Engineer: The target is a Uma2 family endonuclease from the Terrabacteria group, possibly a single domain of it.

Target sequence: MAELRVRPLRRIEYEVLVEQGMFGEGEHVQLLDGELVEMSPQGAAHAAVVESLTELLVPALLGKARVRVQLPFAAGDASEPEPDVAVVSAATTRHRHPDSALLVIEVADISCLSTSGGRRASTRKRGSPSTGSSGRLVIPPAGSPIDDDLVRALRDADQR

Starting binder: PPAFLARLVALLRRAYDVAADQDDDDVDLEVTVTLPPTDDPDQAYGPFDLPRGRAIYIEVTGGPDATIITLRLGRRDRRRR

A model of the two together, with the target as the first chain:
Amino acid sequence: MAELRVRPLRRIEYEVLVEQGMFGEGEHVQLLDGELVEMSPQGAAHAAVVESLTELLVPALLGKARVRVQLPFAAGDASEPEPDVAVVSAATTRHRHPDSALLVIEVADISCLSTSGGRRASTRKRGSPSTGSSGRLVIPPAGSPIDDDLVRALRDADQR
Amino acid sequence: PPAFLARLVALLRRAYDVAADQDDDDVDLEVTVTLPPTDDPDQAYGPFDLPRGRAIYIEVTGGPDATIITLRLGRRDRRRR
């Protein structure tokens, strides 16, 4: 029997599907390692962490960096995750999804993985970088040193 | 430098404290922060106590491609008074 090869969906192809309205409004998907992955609805605890992060980060970084919340990130040719928080340079273009960030934050609800039934969450490995791609991803950093302005902004926010 | 990471950890812990104030022991969250590589050694912070015998555990792991901070909720050892 001949071995089947799975062709990863490219990010630009995925973006065409999005632009053409191929996914329903209630359909939450992202592209991870060429695979369409459906996102689980967020629970209250997940939402509370994301809310607290935005309350602390947005005022601290205003005018110095841009805080993006659950927006698409161009993480290579085959991935477009929607990280819970991505901090990008203030100069990042708004004409396409960012492909670099100063830091990325993901919040994962791993409650079902912490039980004896956690096997179900891991029974279908997707081959994504972190597997269980709902709410967890690894995004390559920009490779730049941490900006001194970002450090000062975070210190100021922490002291309040 | 350790000062920046320590500040970021403190901010992340504060955000986590707000979520953990929920009265729901069945929720188990992992927060993963990815930033550019640093020269810092691998480090652990905490545990930081939370109500109802829980704690936040924080690990910083360095690598050639990224520095990763992981925050997890766990049960504090209740037997040691």

Analyst: All structures and outcomes here are computed predictions, with no experiment to confirm them.

Engineer: What does p.Arg7Leu+p.Leu8Tyr do in the binder's first helix?

Analyst: It scores level with the starting design, which remains the baseline. Arg7 forms a salt bridge with target Asp158 but lies near the like-charged target Arg155; leucine gives up both and meets target Leu103. Leu8 grazes target Leu154, while tyrosine finds no steady partner. The binder shifts and its Arg13 takes over the salt bridge, perhaps offsetting the losses.

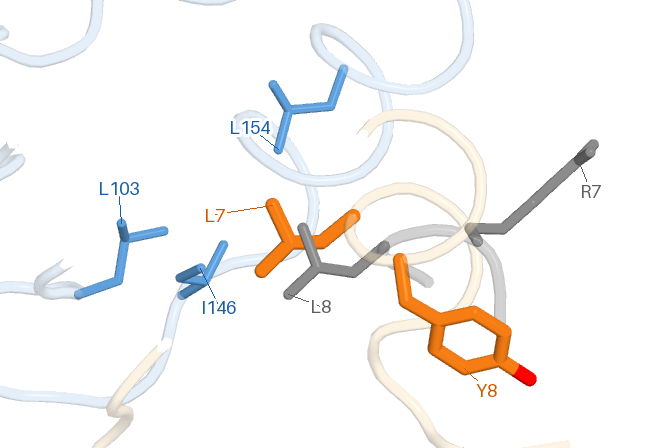
p.Arg7Leu+p.Leu8Tyr near target Leu103, Ile146 and Leu154, with the old binder overlaid on the new pose, old side chains gray, new ones orange and target residues blue. Here and below, any dashes link polar atoms that lie close in one sampled model; the discussion ignores those that don't recur across predictions.

Engineer: What about p.Val31Asn+p.Pro37Tyr?

Analyst: The modelled interface deteriorates sharply, and the binder cannot be placed reliably. Val31, in the binder's first strand, rests against target Val107, whereas loop residue Pro37 has no steady contact. A polar amide at a hydrophobic contact is the likelier cause, though the replacements are not separated.

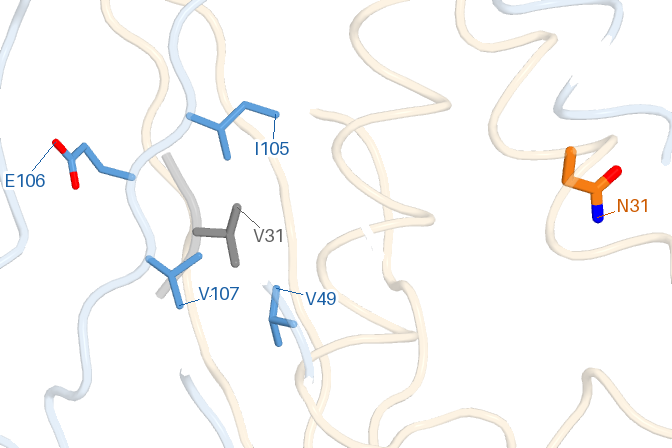
p.Val31Asn overlaid on the earlier pose, near target Val49, Ile105 and Val107.

Engineer: And p.Asp28Gly+p.Glu30Leu?

Analyst: Predicted binding is essentially unchanged. Glycine in the loop loses aspartate's packing but keeps the backbone hydrogen bonds to target Ile110 and Ser111. On the strand, Leu30 drops the salt bridge to target Arg136 while retaining the backbone bond to target Ala108 and contact with Ile110. That salt bridge appears dispensable.

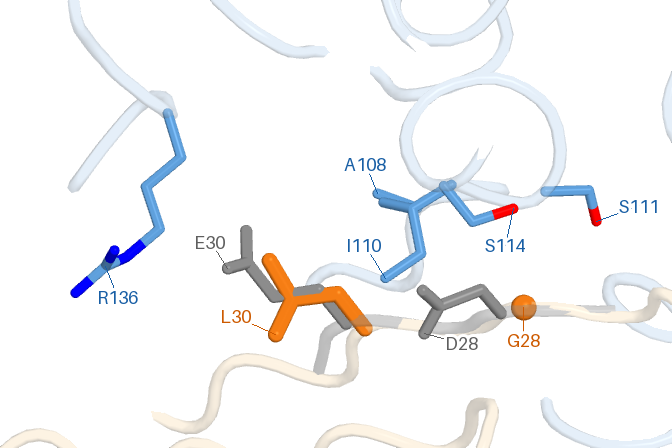
p.Asp28Gly+p.Glu30Leu beside target Ala108, Ile110, Ser111 and Arg136.

Engineer: How does p.Leu29Lys+p.Val31Ala fare?

Analyst: Far below the baseline, with no dependable binding position. Leu29 lies against target Ala45, Val107 and Asp109, and Val31 shares Val107. Lysine brings charge to this largely nonpolar patch and alanine removes bulk, so together they probably undo the strand's hydrophobic anchoring.

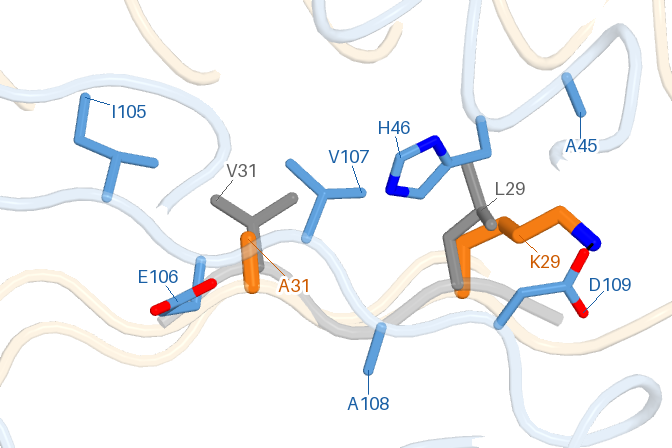
p.Leu29Lys+p.Val31Ala with target Ala45, Val107 and Asp109.

Engineer: What comes of p.Asp28Glu+p.Gly63Arg?

Analyst: The modelled interface holds about steady. Glu28 keeps its backbone bond and packing with target Ile110, but has less contact with target Ser111. Binder loop position 63 makes no lasting contact with either side chain. Binder Arg72 newly reaches target Ile110, without a net benefit.

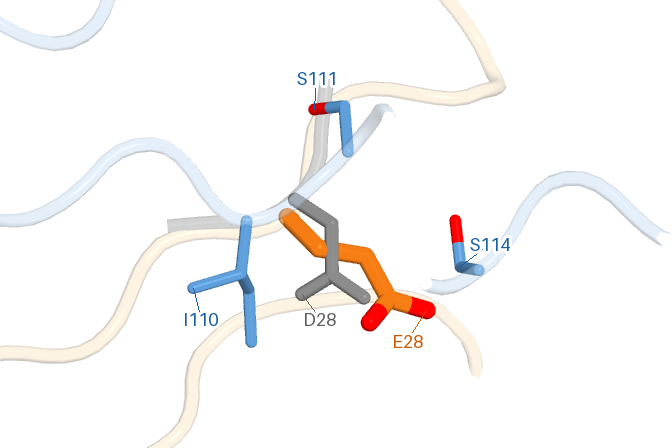
p.Asp28Glu beside target Ile110, Ser111 and Ser114.

Engineer: What happens with p.Arg14Leu+p.Pro36Ala?

Analyst: This is predicted to boost binding, and it becomes the baseline. Helix residue Arg14 skims target Leu56 and residues 157, 158 and 160; leucine only brushes target Ser52. Just past the strand, Ala36 loosens proline's contact with target Pro141. The gain may come from the binder resettling: its Phe4 and Arg7 now meet target Leu56, its Leu11 meets target Ser52, and Arg7 leaves the like-charged target Arg155. Neither replacement can take sole credit.

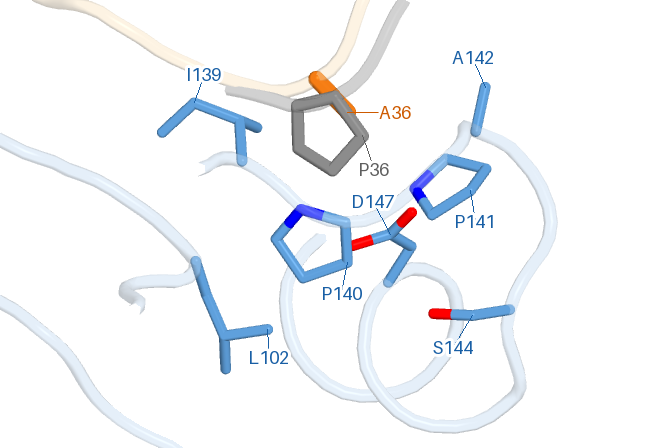
p.Pro36Ala near target Leu102, Ile139, Pro140 and Pro141.

Engineer: From there, what does p.Asp28Asn+p.Val33Glu+p.Arg72Val give?

Analyst: Predicted binding is much worse, and no convincing complex emerges. Val33 sits against target Leu103 and Ile105, where burying a carboxylate should be costly. That seems a likelier explanation than the modest change at Asp28, beside target Ile110, or the loss of Arg72, which has no steady contact in this baseline.

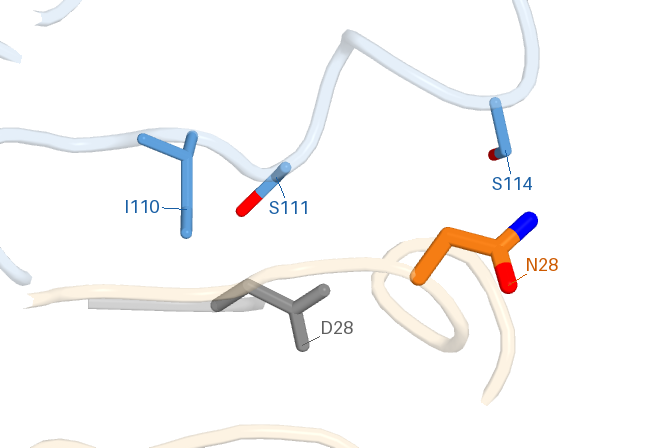
p.Asp28Asn overlaid on the earlier pose, beside target Ile110, Ser111 and Ser114.

Engineer: How about p.Ala3Glu+p.Arg7Tyr in the helix?

Analyst: It scores below the baseline. Ala3 touches target Asp158 and Arg7 touches target Leu56; neither new side chain keeps a steady partner. The binder moves, and its Phe4 and Leu11 lose contacts along the target helix. Repulsion between Glu3 and target Asp158 could contribute.

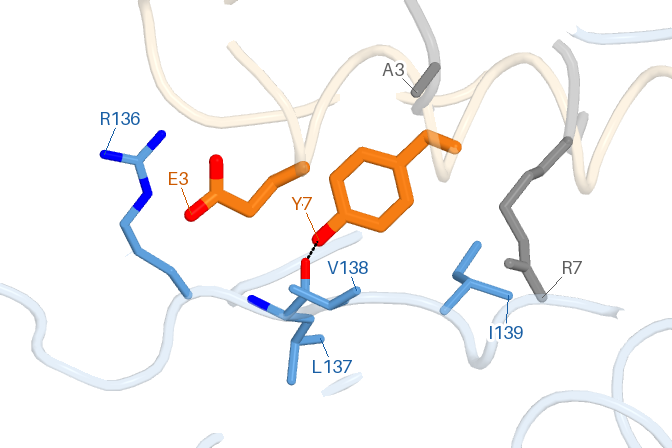
p.Ala3Glu+p.Arg7Tyr with target Arg136, Leu137, Val138 and Ile139, the old binder overlaid on the new pose.

Engineer: And p.Leu12Val+p.Glu30Ser+p.Arg72Ala?

Analyst: The modelled interface deteriorates greatly. Val12 loses leucine's faint contact with target Val49, Ser30 keeps the backbone bond to target Ala108, and position 72 stays out of contact. The binder shifts and its Phe4 leaves target Leu56, but these small changes do not explain so large a drop.

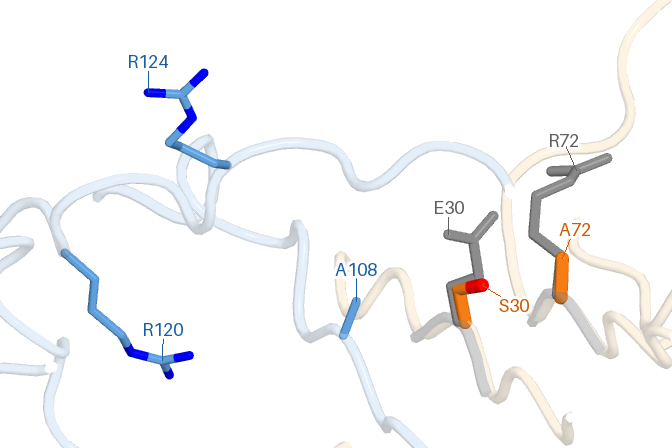
p.Glu30Ser+p.Arg72Ala with target Ala108, Arg120 and Arg124.

Engineer: Where does p.Ala3Asn+p.Asp28Tyr+p.Thr34Trp land?

Analyst: Far below the baseline. Asn3 loses target Asp158, while Tyr28 reaches target Ser114 but drops a hydrogen bond to Ser111. Trp34 keeps the strand's backbone bond to target Val104, trading target Ile139 for Val104, Glu106 and Leu137. The binder's helix loses target Ala44, Ala45 and Leu56, so the bulky rings may gain local contacts at the expense of overall fit.

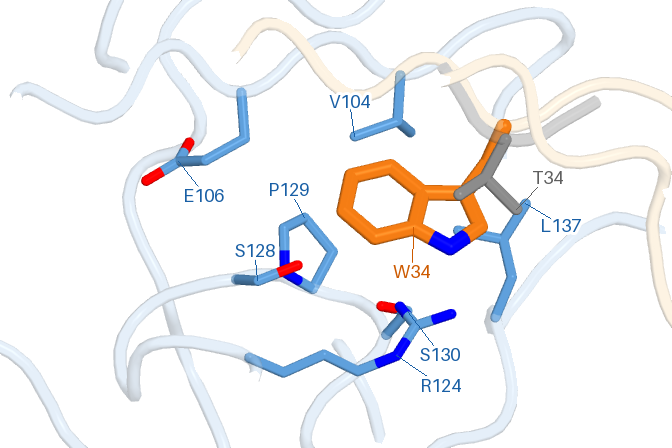
p.Thr34Trp among target Val104, Glu106 and Leu137.

Engineer: What does p.Asp26Ser+p.Asp28Ser do in the loop?

Analyst: It is predicted to diminish binding. Ser26 stays peripheral, grazing target Ser111 and Thr115. Ser28 keeps backbone bonding but no longer packs against target Ser111, and binder Phe4 slips off target Leu56. The local contacts explain little, since glycine at 28 is tolerated in an earlier combination.

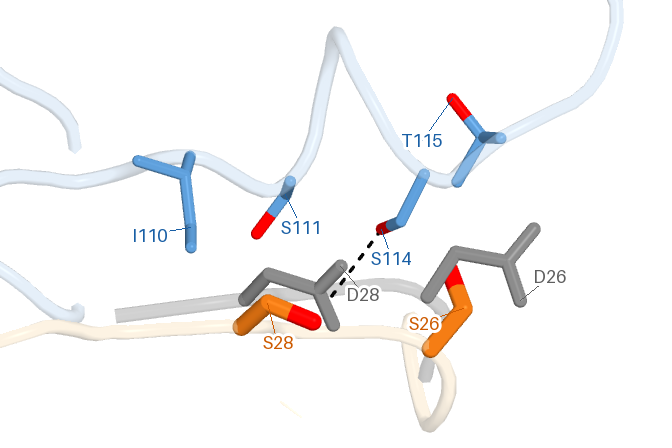
p.Asp26Ser+p.Asp28Ser near target Ile110, Ser111 and Thr115.

Engineer: What about p.Val27Asp+p.Thr34Ala?

Analyst: The design is predicted to bind far worse. Loop residue 27 loses a light touch on target Ala45, while Ala34 retains threonine's contacts with target Val104 and Ile139. The binder shifts, pulling its Leu11 from target Ser52 and Leu53. Extra charge in an acidic loop, or alanine's weaker preference for strands, could be responsible.

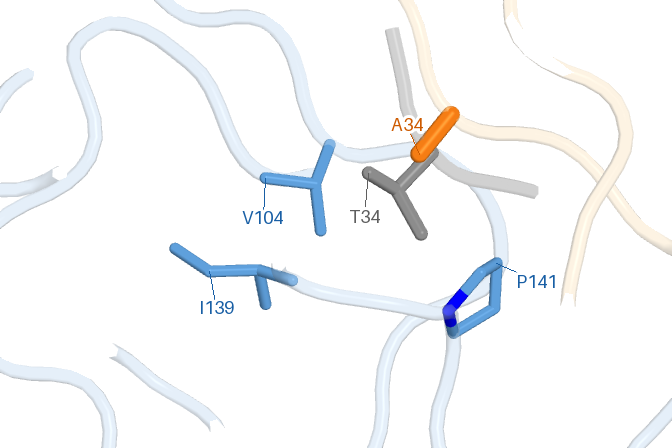
p.Thr34Ala beside target Val104, Ile139 and Pro141.

Engineer: How does p.Leu14Tyr+p.Val31Lys+p.Thr34Leu compare?

Analyst: It scores far below the baseline, leaving the binder's placement uncertain. Leu14 only skims target Ser52, but Val31 contacts target Val107, a poor neighbour for lysine's charge. Leucine also removes the strand-favoring branch of Thr34, next to target Ile139. Position 31 is again a suspect, though not in isolation.

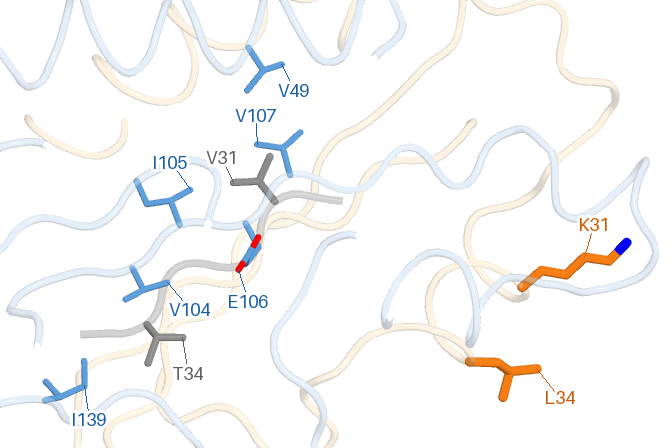
p.Val31Lys+p.Thr34Leu overlaid on the earlier pose, near target Val104, Val107 and Ile139.

Engineer: And p.Phe4Trp+p.Asp28Trp+p.Leu35Asn?

Analyst: Predicted binding falls steeply, with no trustworthy arrangement of the two chains. Phe4 nestles against target Leu56 and Leu154, Asp28 against target Ile110 and Ser111, and Leu35 against target Leu103. The tryptophans may crowd their sites, and asparagine takes a hydrophobic side chain from the strand's end. Any of these could matter.

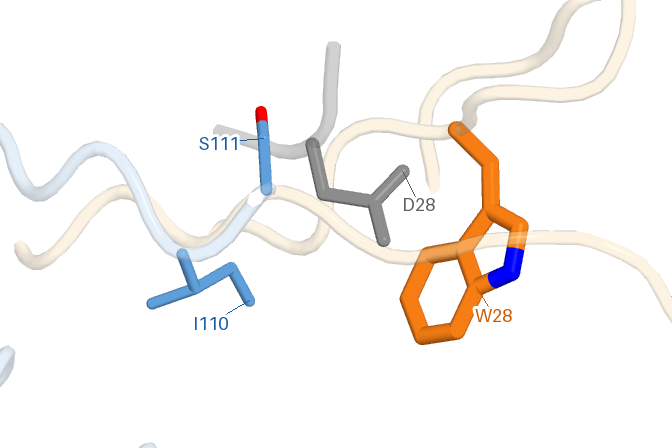
p.Asp28Trp overlaid on the earlier pose, beside target Ile110 and Ser111.

Engineer: What is the result of p.Arg7Met+p.Asp65Tyr?

Analyst: The modelled interface deteriorates. Met7 meets target Leu103 and Leu154 instead of Leu56, and Tyr65, in a previously uninvolved loop, brushes target Val138 and Ile139. Meanwhile binder Phe4, Ala15 and Val18 lose target Leu56, Ala45 and Ala44, respectively. The new hydrophobic contacts apparently fail to compensate for the displaced helix.

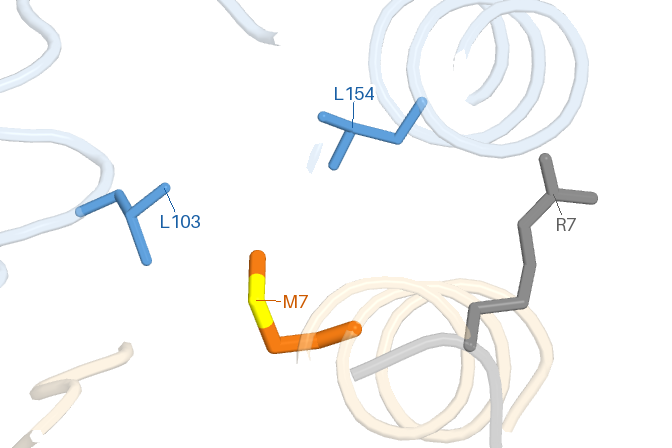
p.Arg7Met near target Leu103 and Leu154, the old binder overlaid on the new pose.

Engineer: What does p.Ala3Arg+p.Leu11Ile+p.Asp28Glu bring?

Analyst: The modelled interface improves, making this the new baseline. Arg3 keeps contact with the acidic target Asp158 and adds a hydrogen bond to target Gln159. Ile11 retains target Ser52 and Leu53 and also reaches hydrophobic Val49. The longer Glu28 preserves aspartate's contacts while hydrogen bonding to target Ser114. Each may help, although p.Asp28Glu brings no gain in its earlier pairing.

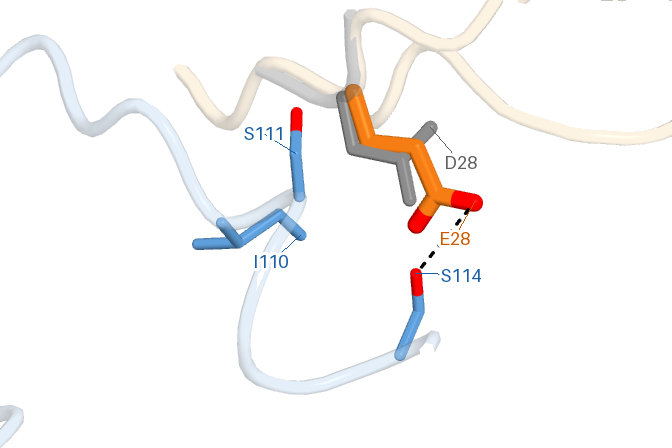
p.Asp28Glu with target Ile110, Ser111 and Ser114.

Engineer: On that baseline, how does p.Val27Gln+p.Glu30Gln do?

Analyst: It scores about the same and is not kept. Gln27 turns a glancing contact with target Asp109 into a hydrogen bond, and Gln30 preserves the contacts with target Ala108 and Ile110. Binder Phe4, Ala15 and Leu35 each lose some packing, possibly cancelling the gain.

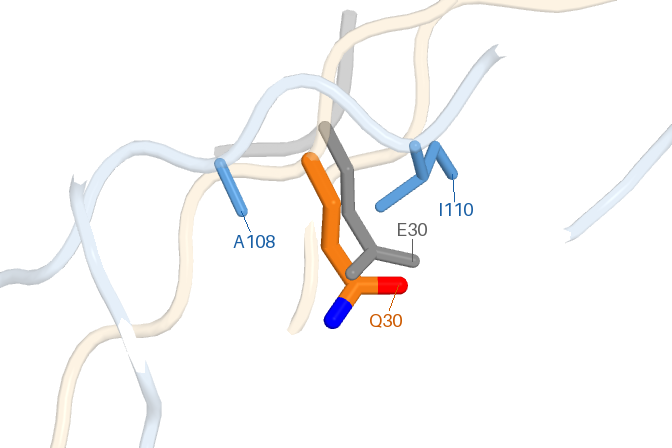
p.Glu30Gln beside target Ala108 and Ile110.

Engineer: And p.Val27Leu+p.Leu35Met+p.Arg79Pro?

Analyst: Predicted binding hardly moves, so the baseline stands. Leu27 only brushes target Ala45, Asp109 and Ser111, and position 79 has no steady contact either way, while binder Ala15 loses target Ala45. Met35 takes over leucine's contact with target Leu103, suggesting that another flexible hydrophobic side chain serves there.

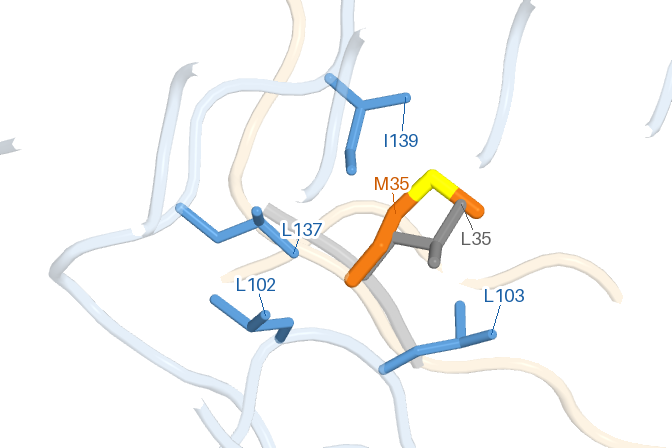
p.Leu35Met near target Leu102, Leu103, Leu137 and Ile139, the old binder overlaid on the new pose.

Engineer: Which design is best overall?

Analyst: The one carrying p.Ala3Arg+p.Leu11Ile+p.Arg14Leu+p.Asp28Glu+p.Pro36Ala. It scores far above the starting design, and its predicted interface is confident.

Final binder: PPRFLARLVAILRLAYDVAADQDDDDVELEVTVTLAPTDDPDQAYGPFDLPRGRAIYIEVTGGPDATIITLRLGRRDRRRR

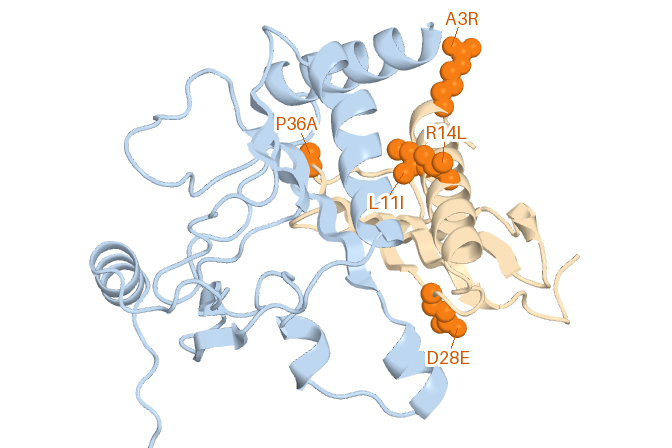
The whole final complex, with the target pale blue, the binder pale orange and side chains that differ from the start as orange spheres.

Engineer: What does this target want from a binder?

Analyst: The predictions favor a strand paired with the target's own, with binder residues 28, 30, 32 and 34 bonding through their backbones to target Ile110, Ala108, Glu106 and Val104. Between them, they favor hydrophobic side chains: Leu29, Val31, Val33, and leucine or methionine at 35, along the target stretch from Leu103 to Asp109. Threonine is the safest choice at 34. Glutamate at 28 can reach target Ser114, while 27 and 30 tolerate leucine or glutamine.

Alongside, they favor a helix with Phe4 against target Leu56 and Leu154, Ile11 against target Val49, Ser52 and Leu53, and compact Ala15 and Val18 against target Ala45 and Ala44. Arg3 and Arg7 supply hydrogen bonds around target residues 157 to 159. Leu14 and Ala36 are favored as a pair, despite little direct contact.

Since every trial combines replacements, the warnings are inferences. The predictions argue against polar or charged residues on the strand's hydrophobic face, large aromatics at 28 or 34, acidic residues at 3 or 27, and new contacts that come at the cost of the helix's fit.